The target is a DNA-binding helix-turn-helix protein from an unclassified Veillonella, possibly just one domain of it.

Target sequence: MGTHLQSMESMPEYEEFCICLGRKIAWVRRCQGLSQKELSKRCGISPSYLAKIEGAKGSLGTSVQVLYLIAKTLQVDVATLVCHDEIDYQRVRMYKIKQRVMGYESNQLH

Starting nanobody (VHH, 113 residues): QVQLQESGGGLVQAGGSLRLSCAASGNIFIIPGMGWYRQAPGKEREFVAAILSARSTIYADSVKGRFTISRDNAKNTVYLQMNSLKPEDTAVYYCASESFDYWGQGTQVTVSS

A model of the two together, with the target as the first chain:
């Protein structure tokens, strides 16, 4: 009989985590009045790379070092960027369902 | 269309407390995050606090530890509890959506020394 490891029951899918992380980075950045160009310059990354992080393109992760620099520049704790609650994830899941419905309708109209 | 309405402002002595409310109505599903901003006479509008959810809150350094932002999703209302108020906190306080497309009309907070 094999060993069964209990997984964390509330842990989100990695794609969902990346979307929530990117949304929160963008939100905090906008609250601080910073453009993507300004934030990326201070973090030593390209604006294109920051845009990919904020949009979670391809479930792109980033290094702990880049997250630290983003958090420091935005004057928040790293925990603020990475801690999401169930409401945050519900909004992401609802957005994904809505996008699939819209995509299905578009394919039916060709 | 979303409409935002602030309330709870007023005159208070230094060290006192106030609780601001921002009630949202209309198509609120397009506004996942809400924030508070303030503008003192002759100064630029500045960020105070913002919330997406109970664990997704941020504060300006000048108000950390004194102000608490919270949200009642059933009432579509965001609150700003302001404690240990200082004369420097005197301003018109505005609530706004995260996109800055929707703003309230503002509520005056005056802290006397």
């Amino acid at each position: 009989m094999g060993t069964h490891l209990q997984s964390m029951e509330s842990m989100p899918e990695y794609e969902e985590f990346c979307i929530c992380l990117g949304r929160k980075i963008a939100w905090v950045r906008r609250c601080q009045g910073l453009s993507q160009k300004e934030l990326s310059k201070r973090c030593g990354i390209s604006p294109s790379y920051l845009a990919k992080i904020e949009g979670a393109k391809g479930s792109l992760g980033t290094s702990v070092q880049v997250l630290y620099l983003i958090a420091k520049t935005l004057q928040v704790d790293v925990a603020t960027l990475v801690c999401h609650d169930e409401i945050d994830y519900q909004r992401v899941r609802m957005y994904k369902i809505k996008q699939r419905v819209m995509g299905y309708e578009s394919n039916q109209l060709h | 269309q979303v409409q935002l309405q602030e309330s709870g402002g007023g005159l208070v002595q230094a060290g006192g407390s106030l609780r601001l409310s921002c009630a949202a109505s209309g198509n609120i599903f397009i506004i996942p995050g809400m924030g508070w901003y303030r503008q003192a006479p002759g100064k630029e509008r500045e960020f105070v606090a913002a919330i997406l959810s109970a664990r997704s809150t941020i504060y300006a350094d000048s108000v950390k530890g004194r102000f608490t932002i919270s949200r009642d999703n059933a009432k579509n209302t965001v609150y700003l509890q302001m404690n240990s108020l200082k004369p420097e906190d005197t301003a018109v306080y505005y609530c706004a959506s995260e996109s800055f497309d929707y703003w309230g009309q503002g509520t005056q907070v005056t802290v006397s020394s």

All structures and binding effects here are computed, not measured. Numbering is sequential along each chain and follows no antibody scheme.

The starting binder sits against a target helix, with A50, L52, I58 and E98 around target W27, F47 on target C31 and F100 on target R30. Binder E98 also forms a salt bridge with that arginine. In CDR2, S53, A54 and S56 supply hydrogen bonds to a patch formed by target K24, D85 and D88, while P32 in CDR1 meets target R91.

## A50F

Let's talk about A50F, at a CDR2 alanine that rests against target W27. It is predicted to hurt binding badly, and the starting design remains the current lead. The variant cannot be placed reliably on the target, possibly because a phenyl ring does not fit where a methyl group meets the tryptophan.

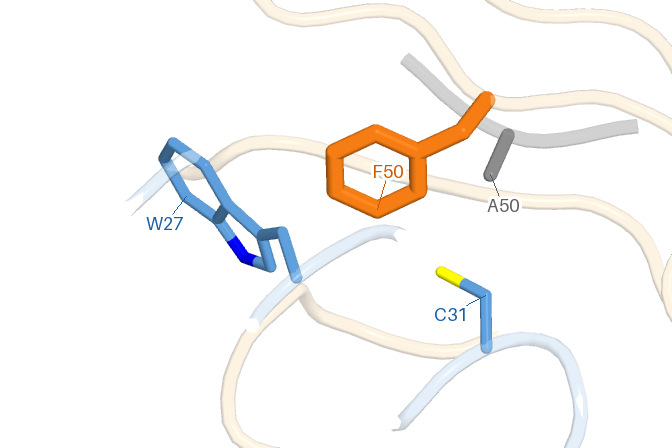
Binder mutation A50F, with the old side chain in gray, the new one in orange, and target W27 and C31 in blue. Dashes in these pictures mark polar contacts in a single prediction; the text follows the consensus of the predictions, so the two can differ.

## I51H and A54E

Binder I51 only grazes target W27, and A54 has a backbone hydrogen bond with target D85. In this model, I51H with A54E appears to improve binding, and the variant becomes the current lead.

H51 stays marginal, while E54 keeps the backbone bond and lies against target D85 despite their like charges. Binder L52 gains contacts with target K24 and V28, and F29 with target M94. Better overall seating may explain the gain, but neither mutation can be credited alone.

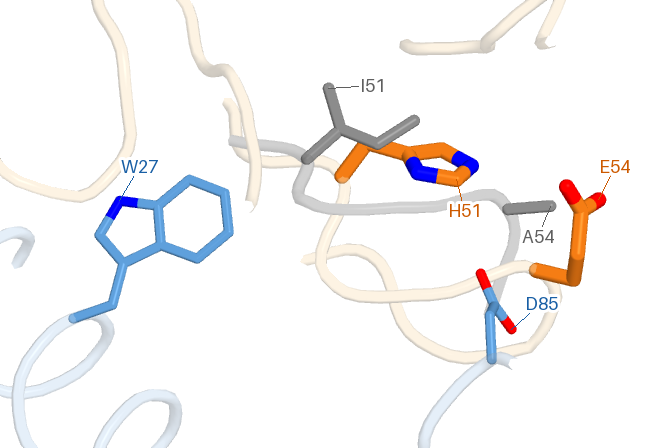
Binder mutations I51H and A54E with target W27 and D85.

## M34T

M34T replaces a CDR1 methionine that scarcely reaches target W27. Predicted binding is on par with the current lead, so M34 stays. The threonine is just as peripheral, and a new salt bridge between binder R71 and target D85 brings no evident benefit.

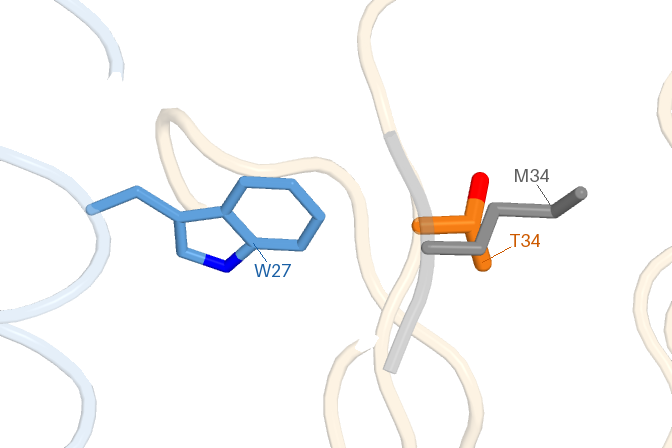
Binder mutation M34T with target W27.

## P32I and I58R

Binder P32 has a backbone hydrogen bond with target R91, and I58 lies on target V28 and C31. With P32I and I58R set against the current lead, the predicted advantage goes to the lead.

The binder shifts, bringing I32 against target D88 and R91 and R58 against target Q32. A charged arginine may suit the nonpolar patch poorly, though either mutation could be responsible.

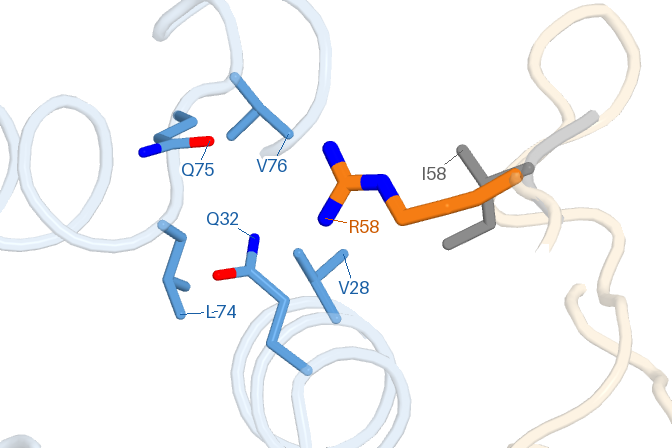
Binder mutation I58R with target V28, Q32, L74, Q75 and V76, the old binder overlaid on the new pose.

## P32Y

P32Y changes the same proline, whose contact is the backbone bond with target R91. It is predicted to make a tighter binder and is carried forward into the current lead.

Y32 rests against target Y95 and hydrogen-bonds to target K98. Its ring and hydroxyl plausibly help by reaching aromatic and polar groups beyond the range of proline.

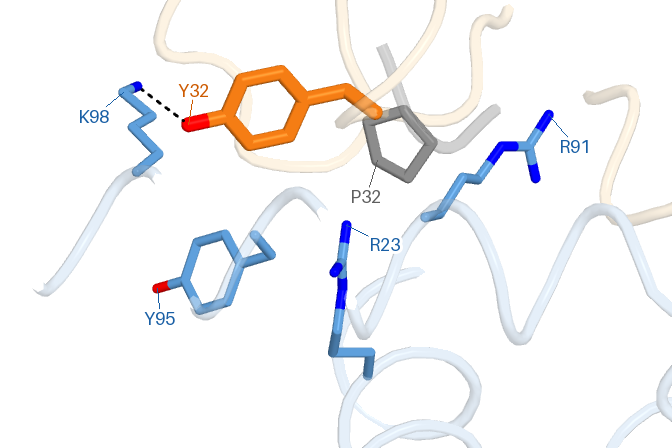
Binder mutation P32Y with target R23, R91, Y95 and K98.

## Y32D and G35D

Consider Y32D with G35D, replacing the tyrosine that contacts target Y95 and K98 and a glycine that brushes target W27. The pair is predicted to hurt binding greatly and is dropped.

D32 trades the tyrosine's contacts for a salt bridge with target R23, while D35 hardly engages the target. The cost may come from losing the ring, from putting a charge where glycine sat, or both.

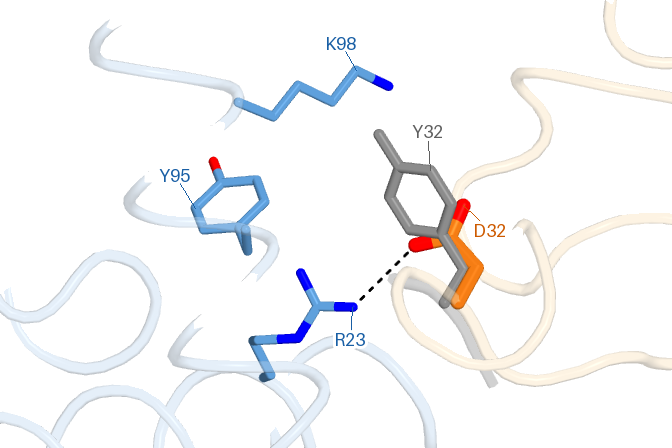
Binder mutation Y32D with target R23, Y95 and K98.

## Y32N and E98F

Binder Y32 meets target Y95 and K98. Binder E98 has a salt bridge with target R23, packing with W27 and a backbone bond with R30. In this model, Y32N with E98F appears to bind worse than the current lead.

In a shifted pose, N32 hydrogen-bonds to target D85, D88 and R91. F98 lies against target R23 and W27 but cannot form the salt bridge, which may account for part of the loss.

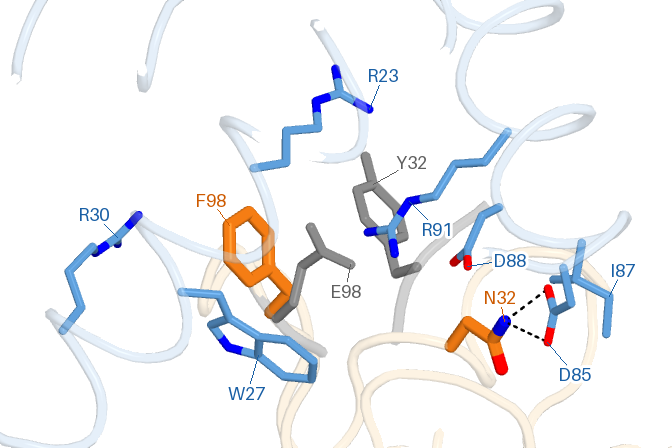
Binder mutations Y32N and E98F with target R23, W27, R30, D85, D88 and R91, the old binder overlaid on the new pose.

## G33Y and I58T

G33Y enlarges a residue that skims target W27 and R91, while I58T shrinks one that covers target V28 and C31. The variant is computed to be far looser than the current lead. No dependable pose emerges, so crowding at binder position 33 and lost nonpolar contact at 58 are only possibilities.

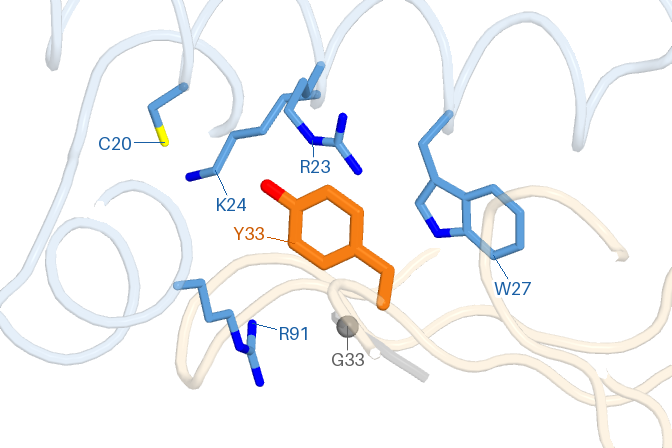
Binder mutation G33Y with target C20, R23, K24, W27 and R91.

## E98G

E98G removes the side chain of the CDR3 glutamate that engages target R23, W27 and R30. In predicted binding, the current lead wins by a wide margin.

G98 has no salt bridge and only faint contact with target W27 and R30. As a lone mutation, it suggests that the glutamate's charge, its packing or both matter in this arginine-flanked spot.

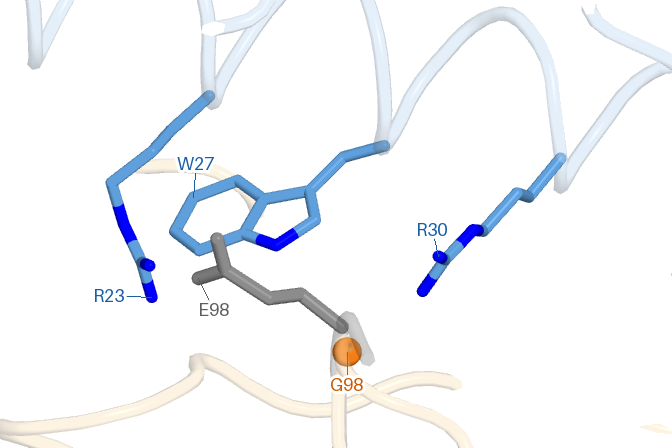
Binder mutation E98G with target R23, W27 and R30.

## F29W

F29W enlarges a CDR1 residue that just touches target R91. The binder is expected to be neither tighter nor looser, and the current lead stands. W29 spreads across target Q90, R91 and M94, but binder L52 loses its packing against target K24. The added contact area yields no clear net gain.

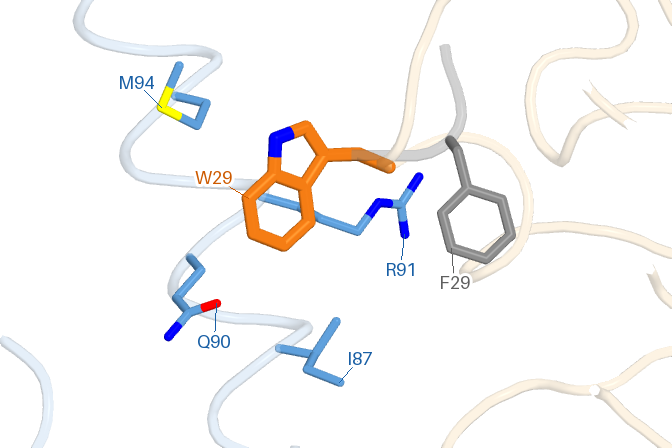
Binder mutation F29W with target I87, Q90, R91 and M94.

## I31Y and E54F

Take I31Y with E54F. Binder I31 sits against target M94, Y95 and K98 with a backbone bond to target R23, and E54 lies on target D85 and I87. The pair is predicted to hurt binding and is not kept.

F54 preserves the glutamate's contacts, whereas Y31 meets target Q90 and M94 and gives up the rest. That points tentatively to a poor fit for the larger residue at 31.

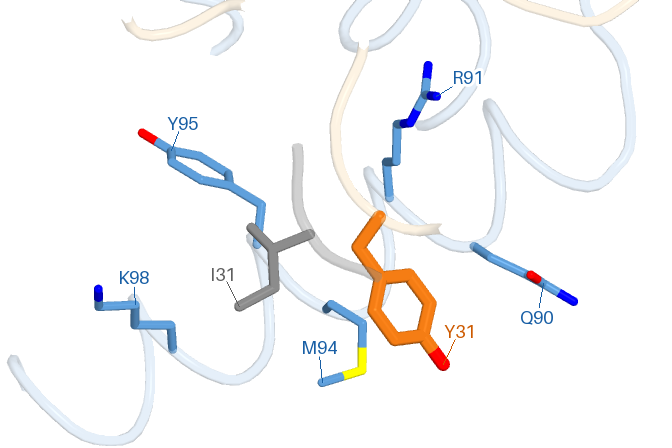
Binder mutation I31Y with target Q90, R91, M94, Y95 and K98.

## S56A

Binder S56 makes only slight contact with target T80. In this model, S56A appears to leave binding no better or worse, so serine stays. The alanine settles against that threonine, suggesting that the hydroxyl is dispensable.

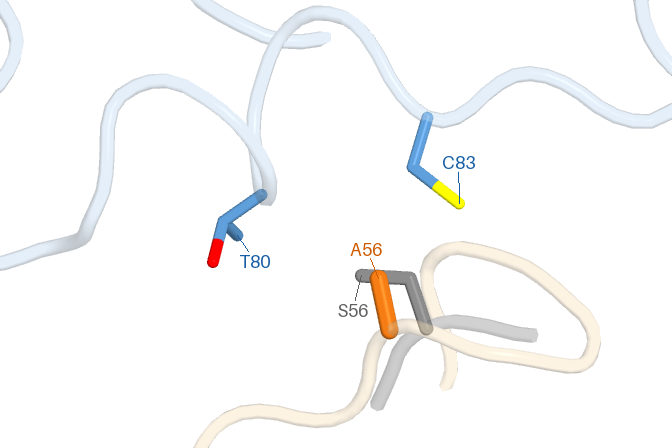
Binder mutation S56A with target T80 and C83.

## L52F and S53G

Binder L52 nestles among target K24, W27 and V28 with a backbone bond to target R91, and S53 lightly touches target K24, C83, D85 and D88. L52F with S53G is predicted to be much looser than the current lead.

The binder moves, and F52 retains only target K24 and W27. The ring may fit less well than leucine, or glycine may slacken the loop.

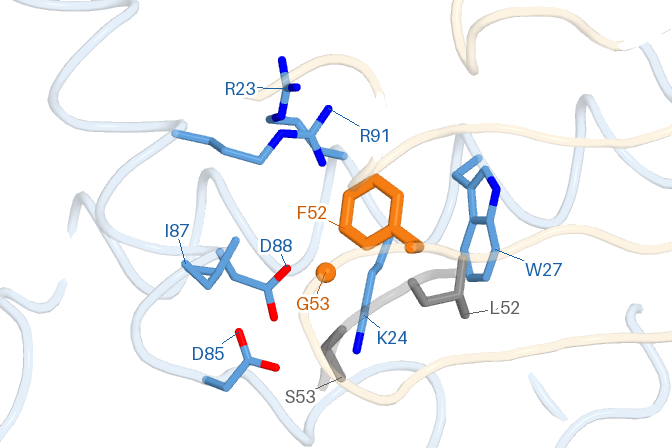
Binder mutations L52F and S53G with target K24, W27, D85, I87, D88 and R91, the old binder overlaid on the new pose.

## S53V

S53V changes only the serine beside target K24, C83, D85 and D88. The computed comparison strongly favors the current lead. The variant has no reliable placement, but a branched, nonpolar side chain may be hard to accommodate among these largely charged neighbors.

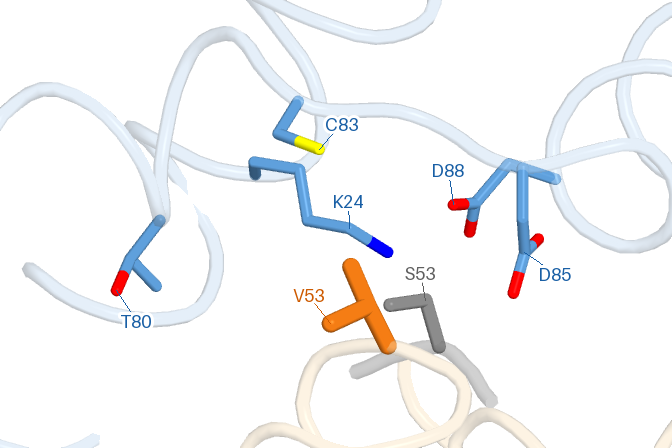
Binder mutation S53V with target K24, T80, C83, D85 and D88.

## I30M and L52S

Binder I30 leans on target M94, and L52 on target K24, W27 and V28. I30M with L52S is expected to make a looser binder than the current lead.

S52 hydrogen-bonds to target K24 but leaves V28, and M30 loses target M94. The pose also shifts, and binder E98 loses its salt bridge. The new polar contacts probably do not repay these losses.

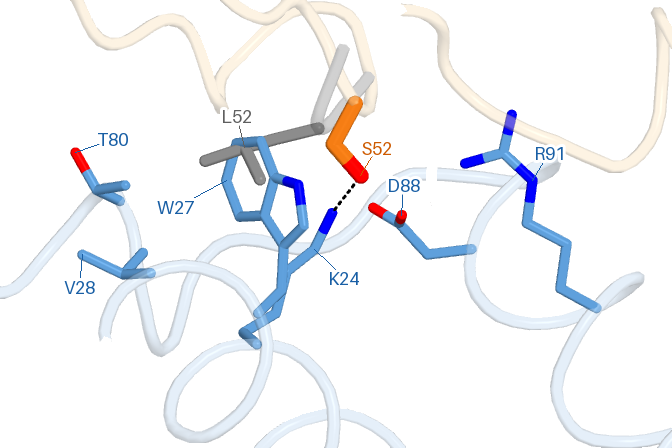
Binder mutation L52S with target K24, W27, V28, T80, D88 and R91, the old binder overlaid on the new pose.

## S56T and F100I

Let's look at S56T with F100I, where the serine grazes target T80 and the phenylalanine lies along target R30. The pair is predicted to hurt binding severely and is dropped.

T56 gains packing and a hydrogen bond with target K24, while I100 loses target R30. Aromatic rings pair well with arginine's flat end group, so that loss is a plausible cause, though it is not isolated.

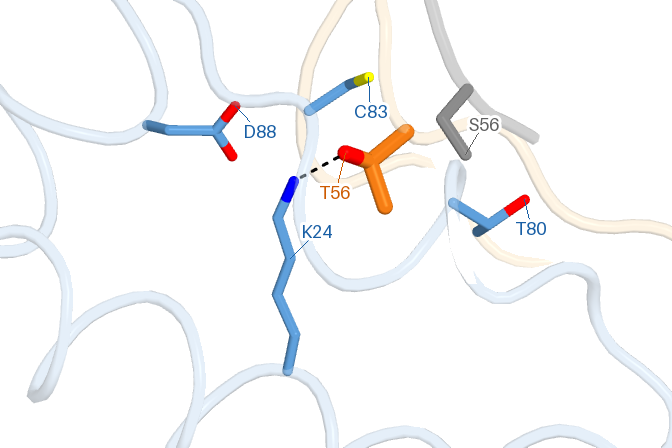
Binder mutation S56T with target K24, T80, C83 and D88.

## F29W and I31L

Binder F29 just reaches target R91, while I31 contacts target R23, M94, Y95 and K98. In this model, F29W with I31L appears to bind far better, and the variant becomes the current lead.

W29 makes a backbone hydrogen bond with target R91, L31 keeps the isoleucine's partners except target Y95, and binder L52 regains a backbone bond with target K24. Since F29W alone is neutral, the gain seems to need I31L, by itself or with the tryptophan. These modest contact changes do not explain its size.

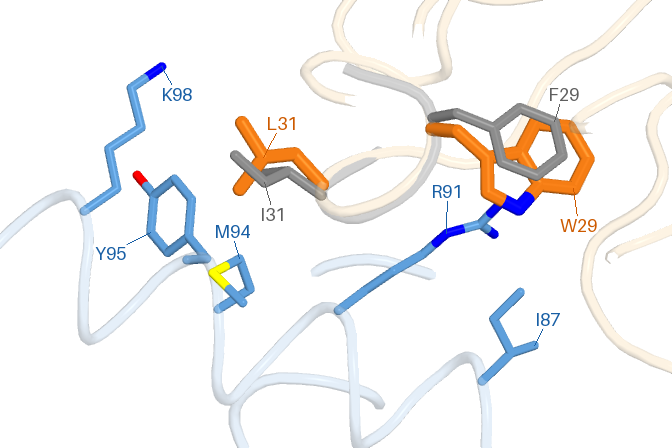
Binder mutations F29W and I31L with target I87, R91, M94, Y95 and K98.

## The best design and what the target favors

The best design carries F29W, I31L, P32Y, I51H and A54E. It is predicted to bind far better than the start, with a confidently modelled interface.

Final sequence: QVQLQESGGGLVQAGGSLRLSCAASGNIWILYGMGWYRQAPGKEREFVAAHLSERSTIYADSVKGRFTISRDNAKNTVYLQMNSLKPEDTAVYYCASESFDYWGQGTQVTVSS

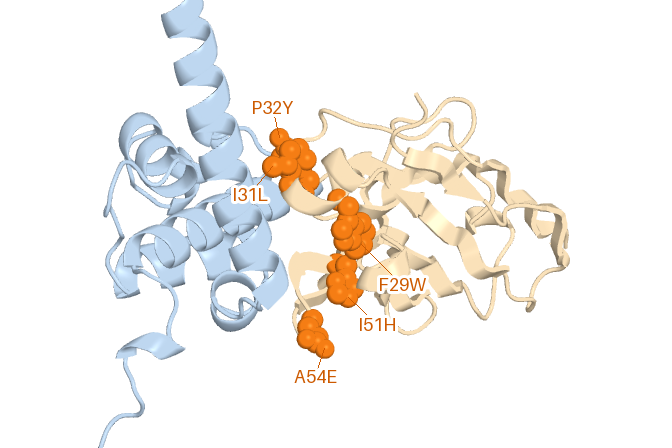
The final complex, with the target in pale blue, the binder in pale orange and the side chains that differ from the start as orange spheres.

The predictions favor a nonpolar face over target W27, V28 and C31, made of a small residue at binder position 50, leucine at 52, isoleucine at 58 and the unvaried F47. Beside it, they favor glutamate at binder position 98 for target R23 and, less certainly, an aromatic ring at 100 for target R30.

Along the target helix from R91 to K98, the preferred CDR1 has W29, I30, L31 and Y32. The tyrosine helps on its own, although in the final model its contact is a backbone bond with target R91. Near target C83 and D85, a small polar residue suits binder position 53, E54 is favored in company with H51, and position 56 accepts serine or alanine.

The clearest things to avoid in the binder are phenylalanine at 50, valine at 53 and glycine at 98, each a large predicted loss alone. Paired mutations also caution against tyrosine at 31 or 33, aspartate at 32 or 35, and the replacements tried for L52, I58 and F100.